Q: The target is a putative gamma-glutamylcyclotransferase from Leotiomycetes: MDSFSGSSSAAKIVDDDNKKQIYSPPTGKPPSDHKANRNIMLEKFQANAKPSLGQYTYIPKPFFFYGSLTDPQRLQEVLQLPTPPALKPARVKSYKIMLWGQYPALVDGPTNSYVDGMACVVETEKQQEMLEHYETTVYSVEGIRITIEGEEVAGRTFMWAGDPTELMGGTWSLEEWENGVEEEMASHFRALED

The starting antibody Fv, numbered sequentially along each chain, is: VH: QVQLKESGPGLVAPSQSLSITCTVSGFSLSLLQVHWVRQPPGKGLEWLGIILIPGPILYDSALMSRLSISKDNSKSQVFLKMNSLQSTDTAMYYCASDVVTEETYDRYWGQGTLVTVSA VL: DVLMTQTPLSLPVSLGDQASISCRSSQISKHKRRKNYLEWYLQKPGQSPKLLIYKVSKRASGVPDRFSGSGSGTDFTLKISGVEAEDLGVYYCFQQLGTRYTFGGGTQLEIK

This is the structural model for those sequences.
């Protein structure tokens, strides 16, 4: 299933066909003693925890991506990894995509809405800092529940944290963005009035 | 080692345009956001704008109508253009960027280039 | 129009003293998620600014432990415990609040 290869990565808030037609095959397996299952349980616990005053311990979590970082080569470059990371198709519920200029922005959406994207585990706090540097301060890292291969897990994402009035409706796709990103950067211009 | 270096015209007449080039070496420009900052002689630092890694360009709102920032990744260069210069635009102009790796978080500034609007 | 007010404008100290520099933003974040990042720089005469603190309280690489940053909201503080001669110069705060980037006016740290 390549539901997010470029041309269809934009949020389709009013399109409910995924809710009706999607069969999530049962895993058939109870949780195992695998290190991965232990990490998932820890991640769910930590997704609800608030940081202690004055000290944080980073816990690796899946991150949900819905913009340019859904390209594994781009994510590899930003994280400075030796090989492209393994991104998995993923979905978040009750969110929608708006546009900040040419960039997608994740915001709260109606209960029936969803956004399709990609996910991978961000292993270190430093890697999270590298992603935050790429995404700028108009996005913030927030806890979110992510559906990956039919399983809902606690994770993180970049959610819009700028002025909501700077957002516009529209669709976004990786393919369209990559095809339009030659030297026309000046057209990004002054969408951002303060 | 990451280095940024500004190159500008030095002396410029009033009402003319300014062009400054920031050349980046030691790291890929496609992974950097680059600020432009100026400092009038004897005064404080003044933020002008930024070109963000994914491409959006943000400008100081008061100077926005006179500024243009762009880059050429293949030349590892970032450009600042400013129109309608006045004597109050006399300043040291800097480019600056942060480099974030698995091991470090560093901020690099160019040495600056002085632009004098007068004569 | 966002202002970052630094106080004091001039801070005379003796070597070994503790110094405290305050930075106050005229604008409050109106959005819970909006990131409010503050940095501190030191600029010595004839040099480019050098980063001391980023994200309010994190020390940049190679910055001595005597530098510490704190604060939230509109109020931020840089503290220097045991001022040394190499710490003299002009300190600037720099706030990022959403898409706004603002330097403070500067605080000159100098010997009494």
């Amino acid at each position: 299933m390549d539901s997010f290869s470029g041309s269809s990565s934009a949020a389709k808030i009013v399109d409910d066909d995924n809710k009706k037609q999607i069969y999530s095959p049962p895993t058939g397996k109870p949780p195992s003693d695998h290190k991965a299952n232990r990490n998932i349980m820890l991640e769910k616990f930590q997704a609800n925890a608030k940081p202690s005053l004055g000290q944080y311990t980073y816990i690796p979590k899946p991150f949900f991506f819905y913009g340019s970082l859904t390209d594994p080569q781009r994510l590899q470059e930003v994280l400075q990894l030796p090989t492209p990371p393994a991104l998995k198709p993923a979905r978040v519920k009750s969110y929608k995509i708006m546009l900040w200029g040419q960039y997608p922005a994740l915001v709260d959406g109606p209960t029936n809405s969803y956004v399709d994207g990609m996910a991978c585990v961000v292993e270190t706090e430093k890697q999270q800092e590298m992603l935050e540097h790429y995404e700028t301060t108009v996005y913030s890292v927030e806890g979110i529940r992510i559906t990956i291969e039919g399983e809902e897990v606690a994770g993180r994402t970049f959610m819009w944290a700028g002025d909501p009035t700077e957002l516009m409706g529209g669709t976004w796709s990786l393919e369209e963005w990559e095809n339009g990103v030659e030297e026309e950067m000046a057209s990004h211009f002054r969408a951002l009035e303060d | 080692q990451v280095q940024l270096k500004e190159s500008g015209p030095g002396l410029v007449a009033p009402s003319q345009s300014l062009s400054i080039t920031c050349t980046v070496s030691g790291f890929s420009l496609s992974l950097l956001q680059v600020h432009w900052v100026r400092q009038p002689p004897g005064k404080g630092l003044e933020w002008l704008g930024i070109i963000l890694i994914p491409g959006p360009i943000l400008y100081d709102s008061a100077l926005m109508s006179r500024l243009s920032i762009s880059k050429d990744n293949s030349k590892s260069q970032v450009f600042l253009k400013m129109n309608s210069l006045q004597s109050t635009d006399t300043a040291m102009y800097y480019c600056a960027s942060d480099v974030v790796t698995e091991e470090t978080y560093d901020r690099y500034w160019g040495q600056g280039t002085l632009v004098t609007v007068s004569a | 129009d966002v202002l970052m007010t630094q106080t004091p404008l001039s801070l005379p100290v003796s070597l070994g003293d503790q110094a405290s520099i305050s930075c106050r933003s005229s604008q409050i974040s109106k959005h819970k998620r909006r990131k409010n990042y503050l940095e501190w720089y030191l600029q010595k005469p004839g040099q480019s600014p050098k980063l001391l603190i980023y994200k309010v309280s994190k020390r940049a690489s190679g910055v001595p432990d005597r530098f510490s940053g704190s604060g939230s909201g509109t109020d931020f503080t840089l503290k220097i415990s045991g001022v040394e001669a190499e710490d003299l110069g002009v300190y600037y705060c720099f706030q990022q609040l959403g898409t706004r980037y603002t330097f403070g006016g500067g605080t000159q740290l100098e010997i009494k």

A: All structures and binding effects here are computed rather than measured, and may be mistaken.

Q: What does heavy-chain T101V do?

A: Predicted affinity is much lower. This CDR-H3 threonine only grazes target Q80, K126 and M130, yet with valine no reliable pose emerges. The side chains are similar in size, so the hydroxyl may help organize the loop.

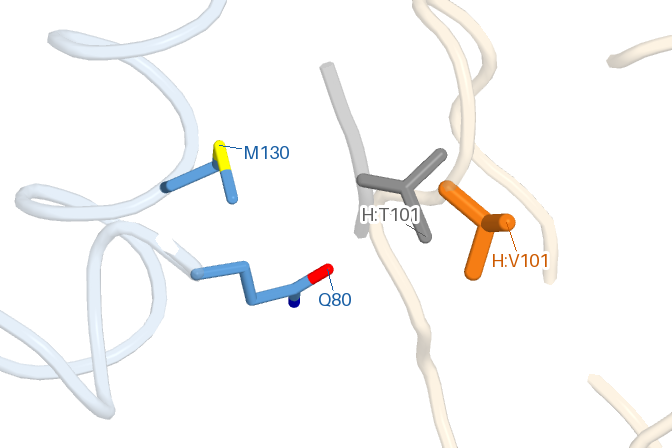
Heavy-chain T101V, overlaid on the parent's pose by target Q80 and M130, with the old side chain gray, the new orange and target residues blue. These views use one predicted model apiece and draw its polar contacts as dashes; some don't hold up in repeat predictions, and the text doesn't count them.

Q: And heavy-chain T101V/T104S?

A: Again, predicted affinity is far lower. The parent's T104, also in CDR-H3, makes a backbone hydrogen bond to target K126, but this candidate has no dependable pose. T101V does that alone, so serine's effect is unknown.

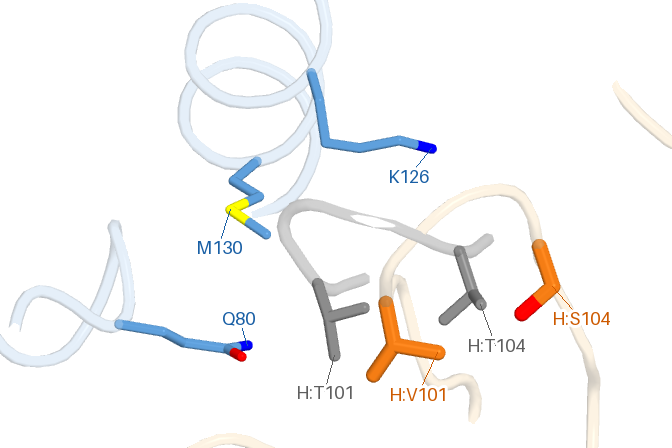
Heavy-chain T101V/T104S with target Q80, K126 and M130.

Q: What about light-chain R34N/T99V?

A: Predicted affinity is lower. In CDR-L1, arginine's glancing contact with target A161 to D163 becomes a backbone hydrogen bond to A161. In CDR-L3, valine leans on target W100, which threonine only brushed. However, the pose shifts and heavy-chain M64 leaves target R190, possibly outweighing those gains.

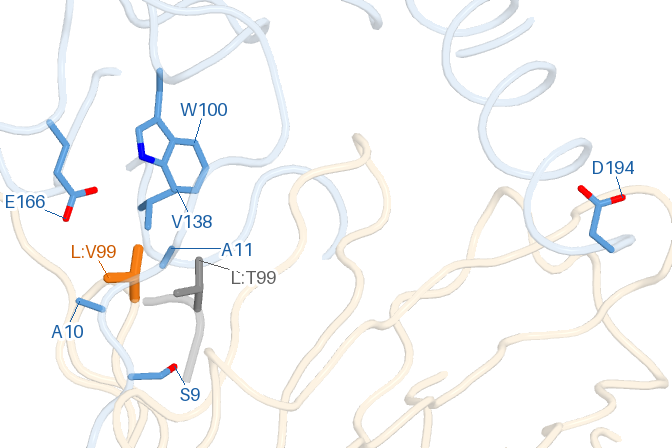
Light-chain T99V with target W100, V138 and E166.

Q: How does heavy-chain T101F fare?

A: It gives much lower predicted affinity. Threonine's light contacts give way to an unresolved pose, as with valine. Both replacements are hydrophobic and lack a hydroxyl, suggesting this position needs its polar group.

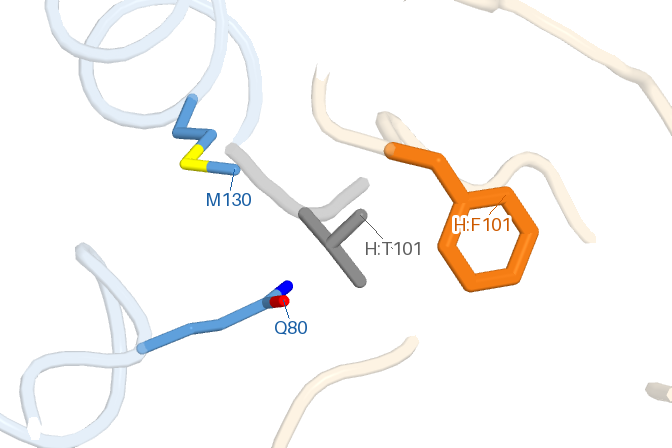
Heavy-chain T101F with target Q80 and M130.

Q: What happens with heavy-chain P56A and light-chain R34Q?

A: Predicted affinity is about the same. In a shifted pose, the CDR-H2 alanine keeps proline's contacts with target W100 and Y103, reaches F189 and forms a backbone hydrogen bond to Y103. Glutamine, like arginine, only skims target A161. The changes may be neutral or may cancel, and the parent stays.

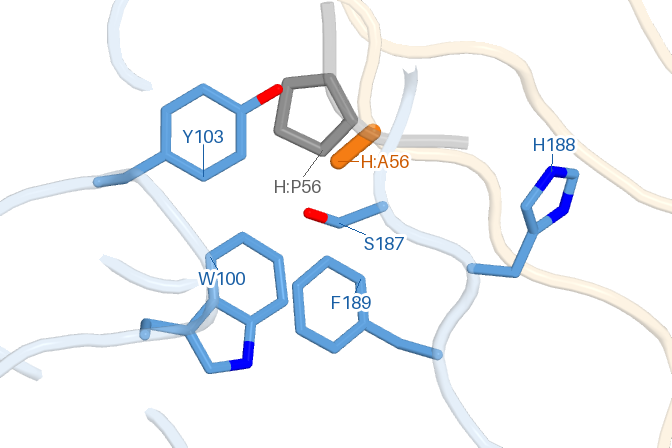
Heavy-chain P56A with target W100, Y103 and F189.

Q: And light-chain K35F/Q96N?

A: This pair has lower predicted affinity. Lysine in CDR-L1 rests against target T137, whereas phenylalanine finds no steady partner. Asparagine in CDR-L3 keeps glutamine's hydrogen bond to T137. The pose moves and heavy-chain M64 loses target R190. An aromatic ring may suit this polar patch poorly, though neither change is isolated.

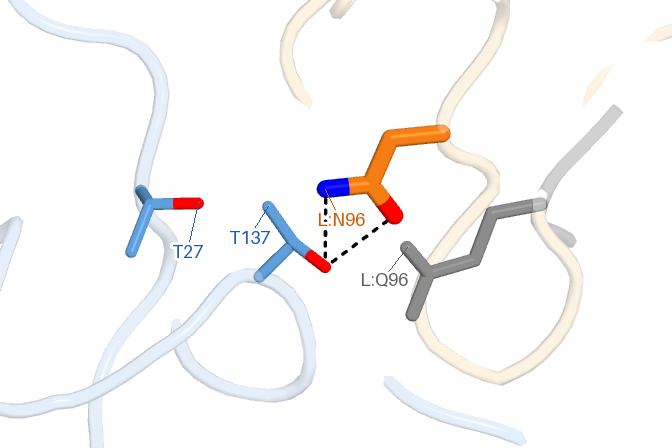
Light-chain Q96N with target T27 and T137.

Q: What about heavy-chain P54L/L58D, both in CDR-H2?

A: Predicted affinity comes out lower. Proline touches target Y134; leucine adds W177 and Y103, with a backbone hydrogen bond to the latter. Aspartate, however, gives up L58's contact with target W100, and the shifted pose separates heavy-chain M64 from target R190. Replacing a hydrophobic partner of tryptophan with a charge is a plausible cost.

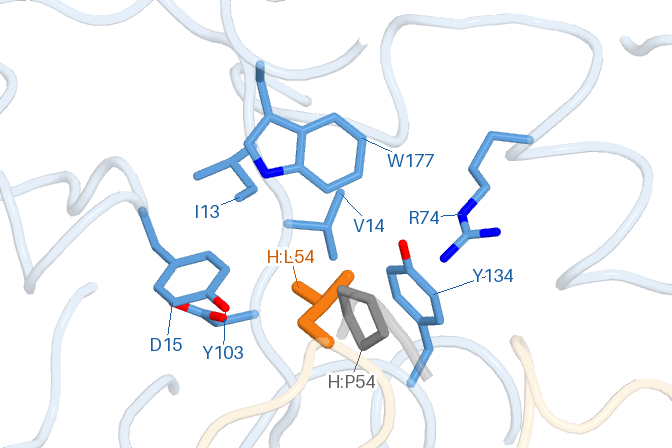
Heavy-chain P54L with target Y103, Y134 and W177.

Q: What does heavy-chain P54A/E102P do?

A: Predicted affinity is higher, and this candidate becomes the parent. Alanine keeps the contact with target Y134. In CDR-H3, glutamate's hydrogen bond to target T124 is traded for proline nestling against Q80 and M130, while heavy-chain T101 gains a backbone hydrogen bond to target K126. Proline may stiffen the loop and cover nonpolar surface, but either change could contribute.

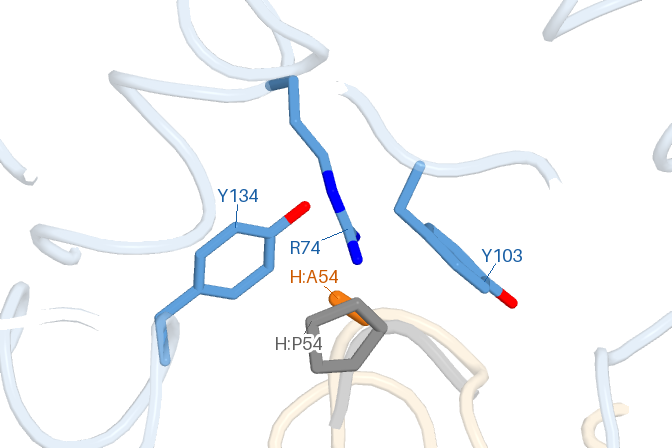
Heavy-chain P54A with target R74, Y103 and Y134.

Q: And light-chain S29L?

A: Here predicted affinity is lower. Neither residue at this CDR-L1 position holds a steady target contact, so the effect is probably indirect. The pose shifts: hydrogen bonds form to target Y103 and T137, but light-chain R34 and K35 lose their contacts with target G162 and T137.

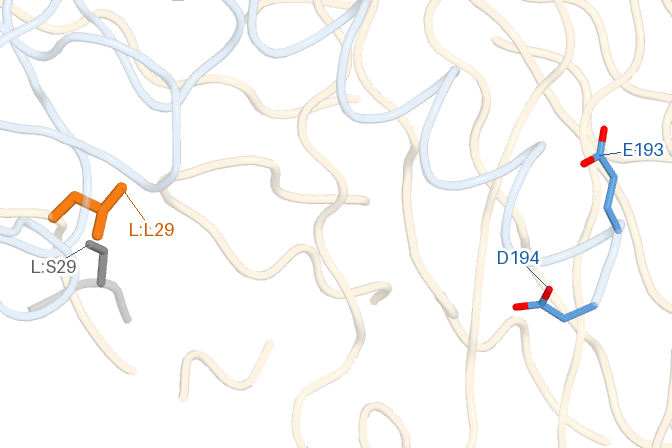
Light-chain S29L with target E193 and D194.

Q: How about heavy-chain L52M/V100I?

A: Higher predicted affinity makes this the new parent. Methionine in CDR-H2 meets target T136, as leucine did. In CDR-H3, isoleucine keeps valine's backbone hydrogen bond to target Q80 and its contacts with M130 and H133, and extends to K126 and E129. Fuller coverage of that helix may help, though the changes are not separated. Elsewhere, light-chain T99 bonds to target L192's backbone, while contacts from heavy-chain I53 to H133 and light-chain K35 to T137 lapse.

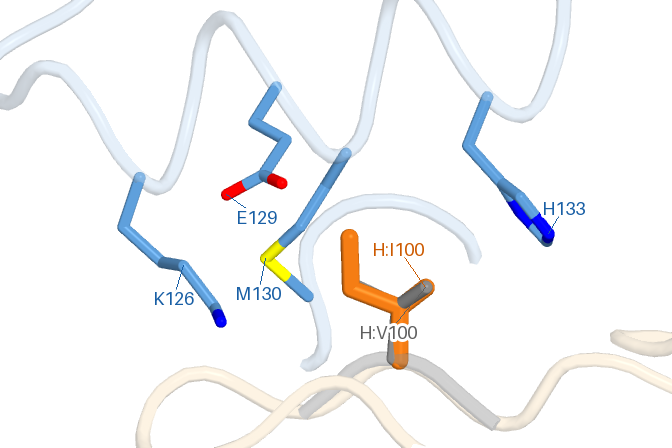
Heavy-chain V100I with target K126, E129, M130 and H133.

Q: What follows from heavy-chain Q33Y with light-chain R34K?

A: Predicted affinity is lower. Glutamine in CDR-H1 lies against target H133; tyrosine hydrogen-bonds to the backbone of H133 and E135, but in a different pose. Lysine loses the hydrogen bond to target A161 and the G162 contact that arginine makes in this parent. Tyrosine's bulk or arginine's loss could be responsible.

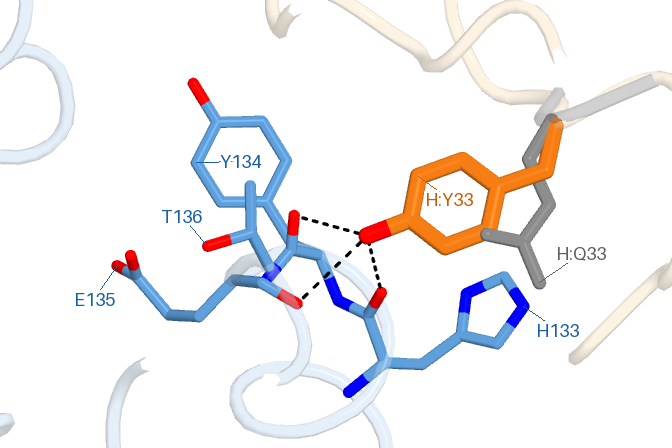
Heavy-chain Q33Y with target H133 to T136, the parent overlaid on the new pose.

Q: And heavy-chain I57F/P102Q?

A: The result is far lower predicted affinity. Isoleucine in CDR-H2 contacts target A186 and H188 and pairs its backbone with S187 and F189; phenylalanine merely brushes F189. Heavy-chain Y59 also loses its bonds to that strand as the pose shifts. Glutamine retains proline's contact with target M130 and bonds to the backbone of L79 and Q80. The broken strand pairing seems the likelier cause.

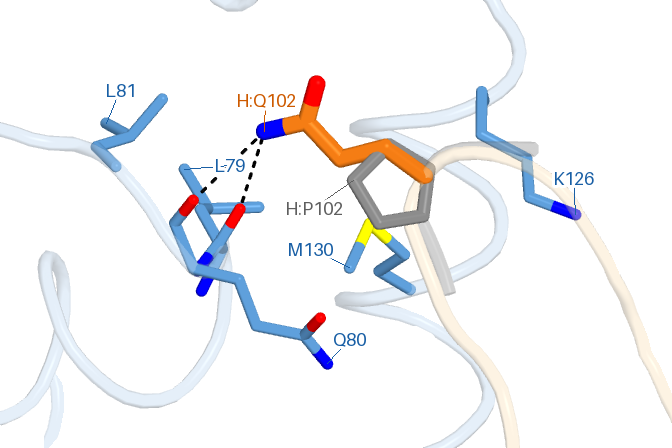
Heavy-chain P102Q with target L79, Q80 and M130.

Q: What about heavy-chain I57T with light-chain R34Q?

A: Predicted affinity is lower than the parent's. Threonine hydrogen-bonds to target R190 in place of isoleucine's strand pairing, and in the shifted pose heavy-chain P56 and L58 lose target F189. Glutamine also forfeits arginine's bond to target A161. Both replacements at position 57 accompany lost pairing, hinting that isoleucine's shape and hydrophobicity matter.

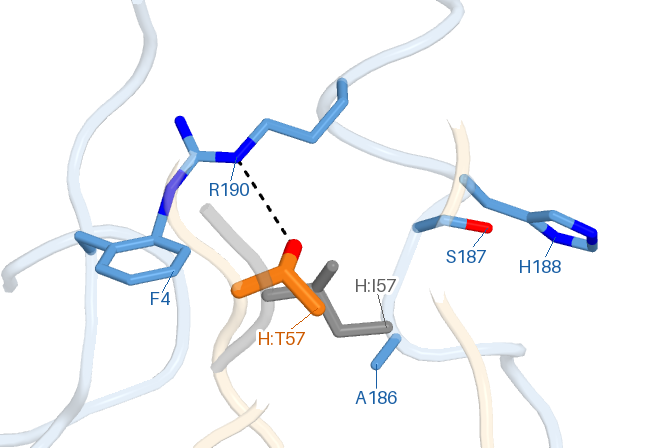
Heavy-chain I57T with target S187, H188 and R190.

Q: And heavy-chain Q33N?

A: Predicted affinity is higher, so this change is kept. Glutamine rests on target H133, while the shorter asparagine hydrogen-bonds to its backbone. The pose adjusts, bringing light-chain K35 to target T137 and light-chain R100 to target D194, though heavy-chain D98 loses its hydrogen bond to H133. Tyrosine reached the same backbone, so compact size probably matters as well as the bond.

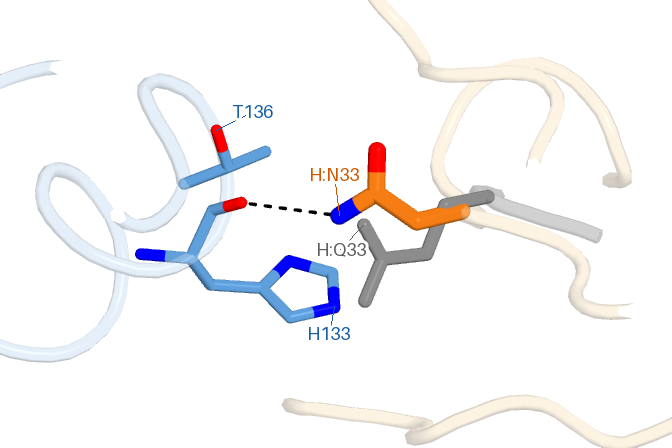
Heavy-chain Q33N with target H133 and T136.

Q: Which design is best overall?

A: The one carrying heavy-chain Q33N/L52M/P54A/V100I/E102P, with predicted affinity far higher than at the start: VH: QVQLKESGPGLVAPSQSLSITCTVSGFSLSLLNVHWVRQPPGKGLEWLGIIMIAGPILYDSALMSRLSISKDNSKSQVFLKMNSLQSTDTAMYYCASDVITPETYDRYWGQGTLVTVSA VL: DVLMTQTPLSLPVSLGDQASISCRSSQISKHKRRKNYLEWYLQKPGQSPKLLIYKVSKRASGVPDRFSGSGSGTDFTLKISGVEAEDLGVYYCFQQLGTRYTFGGGTQLEIK

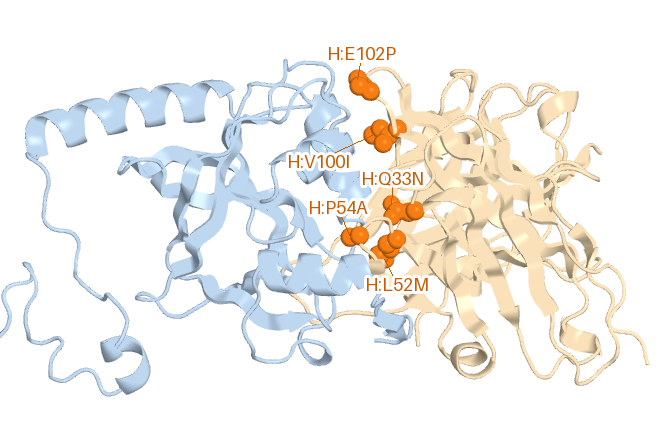
The final complex, with the target pale blue, the binder pale orange and the changed side chains as orange spheres.

Q: What does this target want from a binder?

A: At the target helix around M130 and H133, the predictions favor a short polar heavy-chain N33 and nonpolar I100 and P102, with T101 retained between those two. They favor heavy-chain I57 and Y59 pairing with target S187 to A191, hydrophobic L58 against target W100 and F189, and small A54 beside target Y134. In the final model, light-chain K32, R33, K35 and K55 supply positive charge to target D108 and E132, while light-chain Y37 and G98 hold target T137.

The predictions disfavor valine or phenylalanine at heavy-chain 101 and leucine at light-chain 29. Less certainly, since these came in pairs, they disfavor bulk at heavy-chain 33, replacing heavy-chain I57, aspartate at heavy-chain 58 and an aromatic ring at light-chain 35. New local contacts often fail to raise predicted affinity when established ones are lost.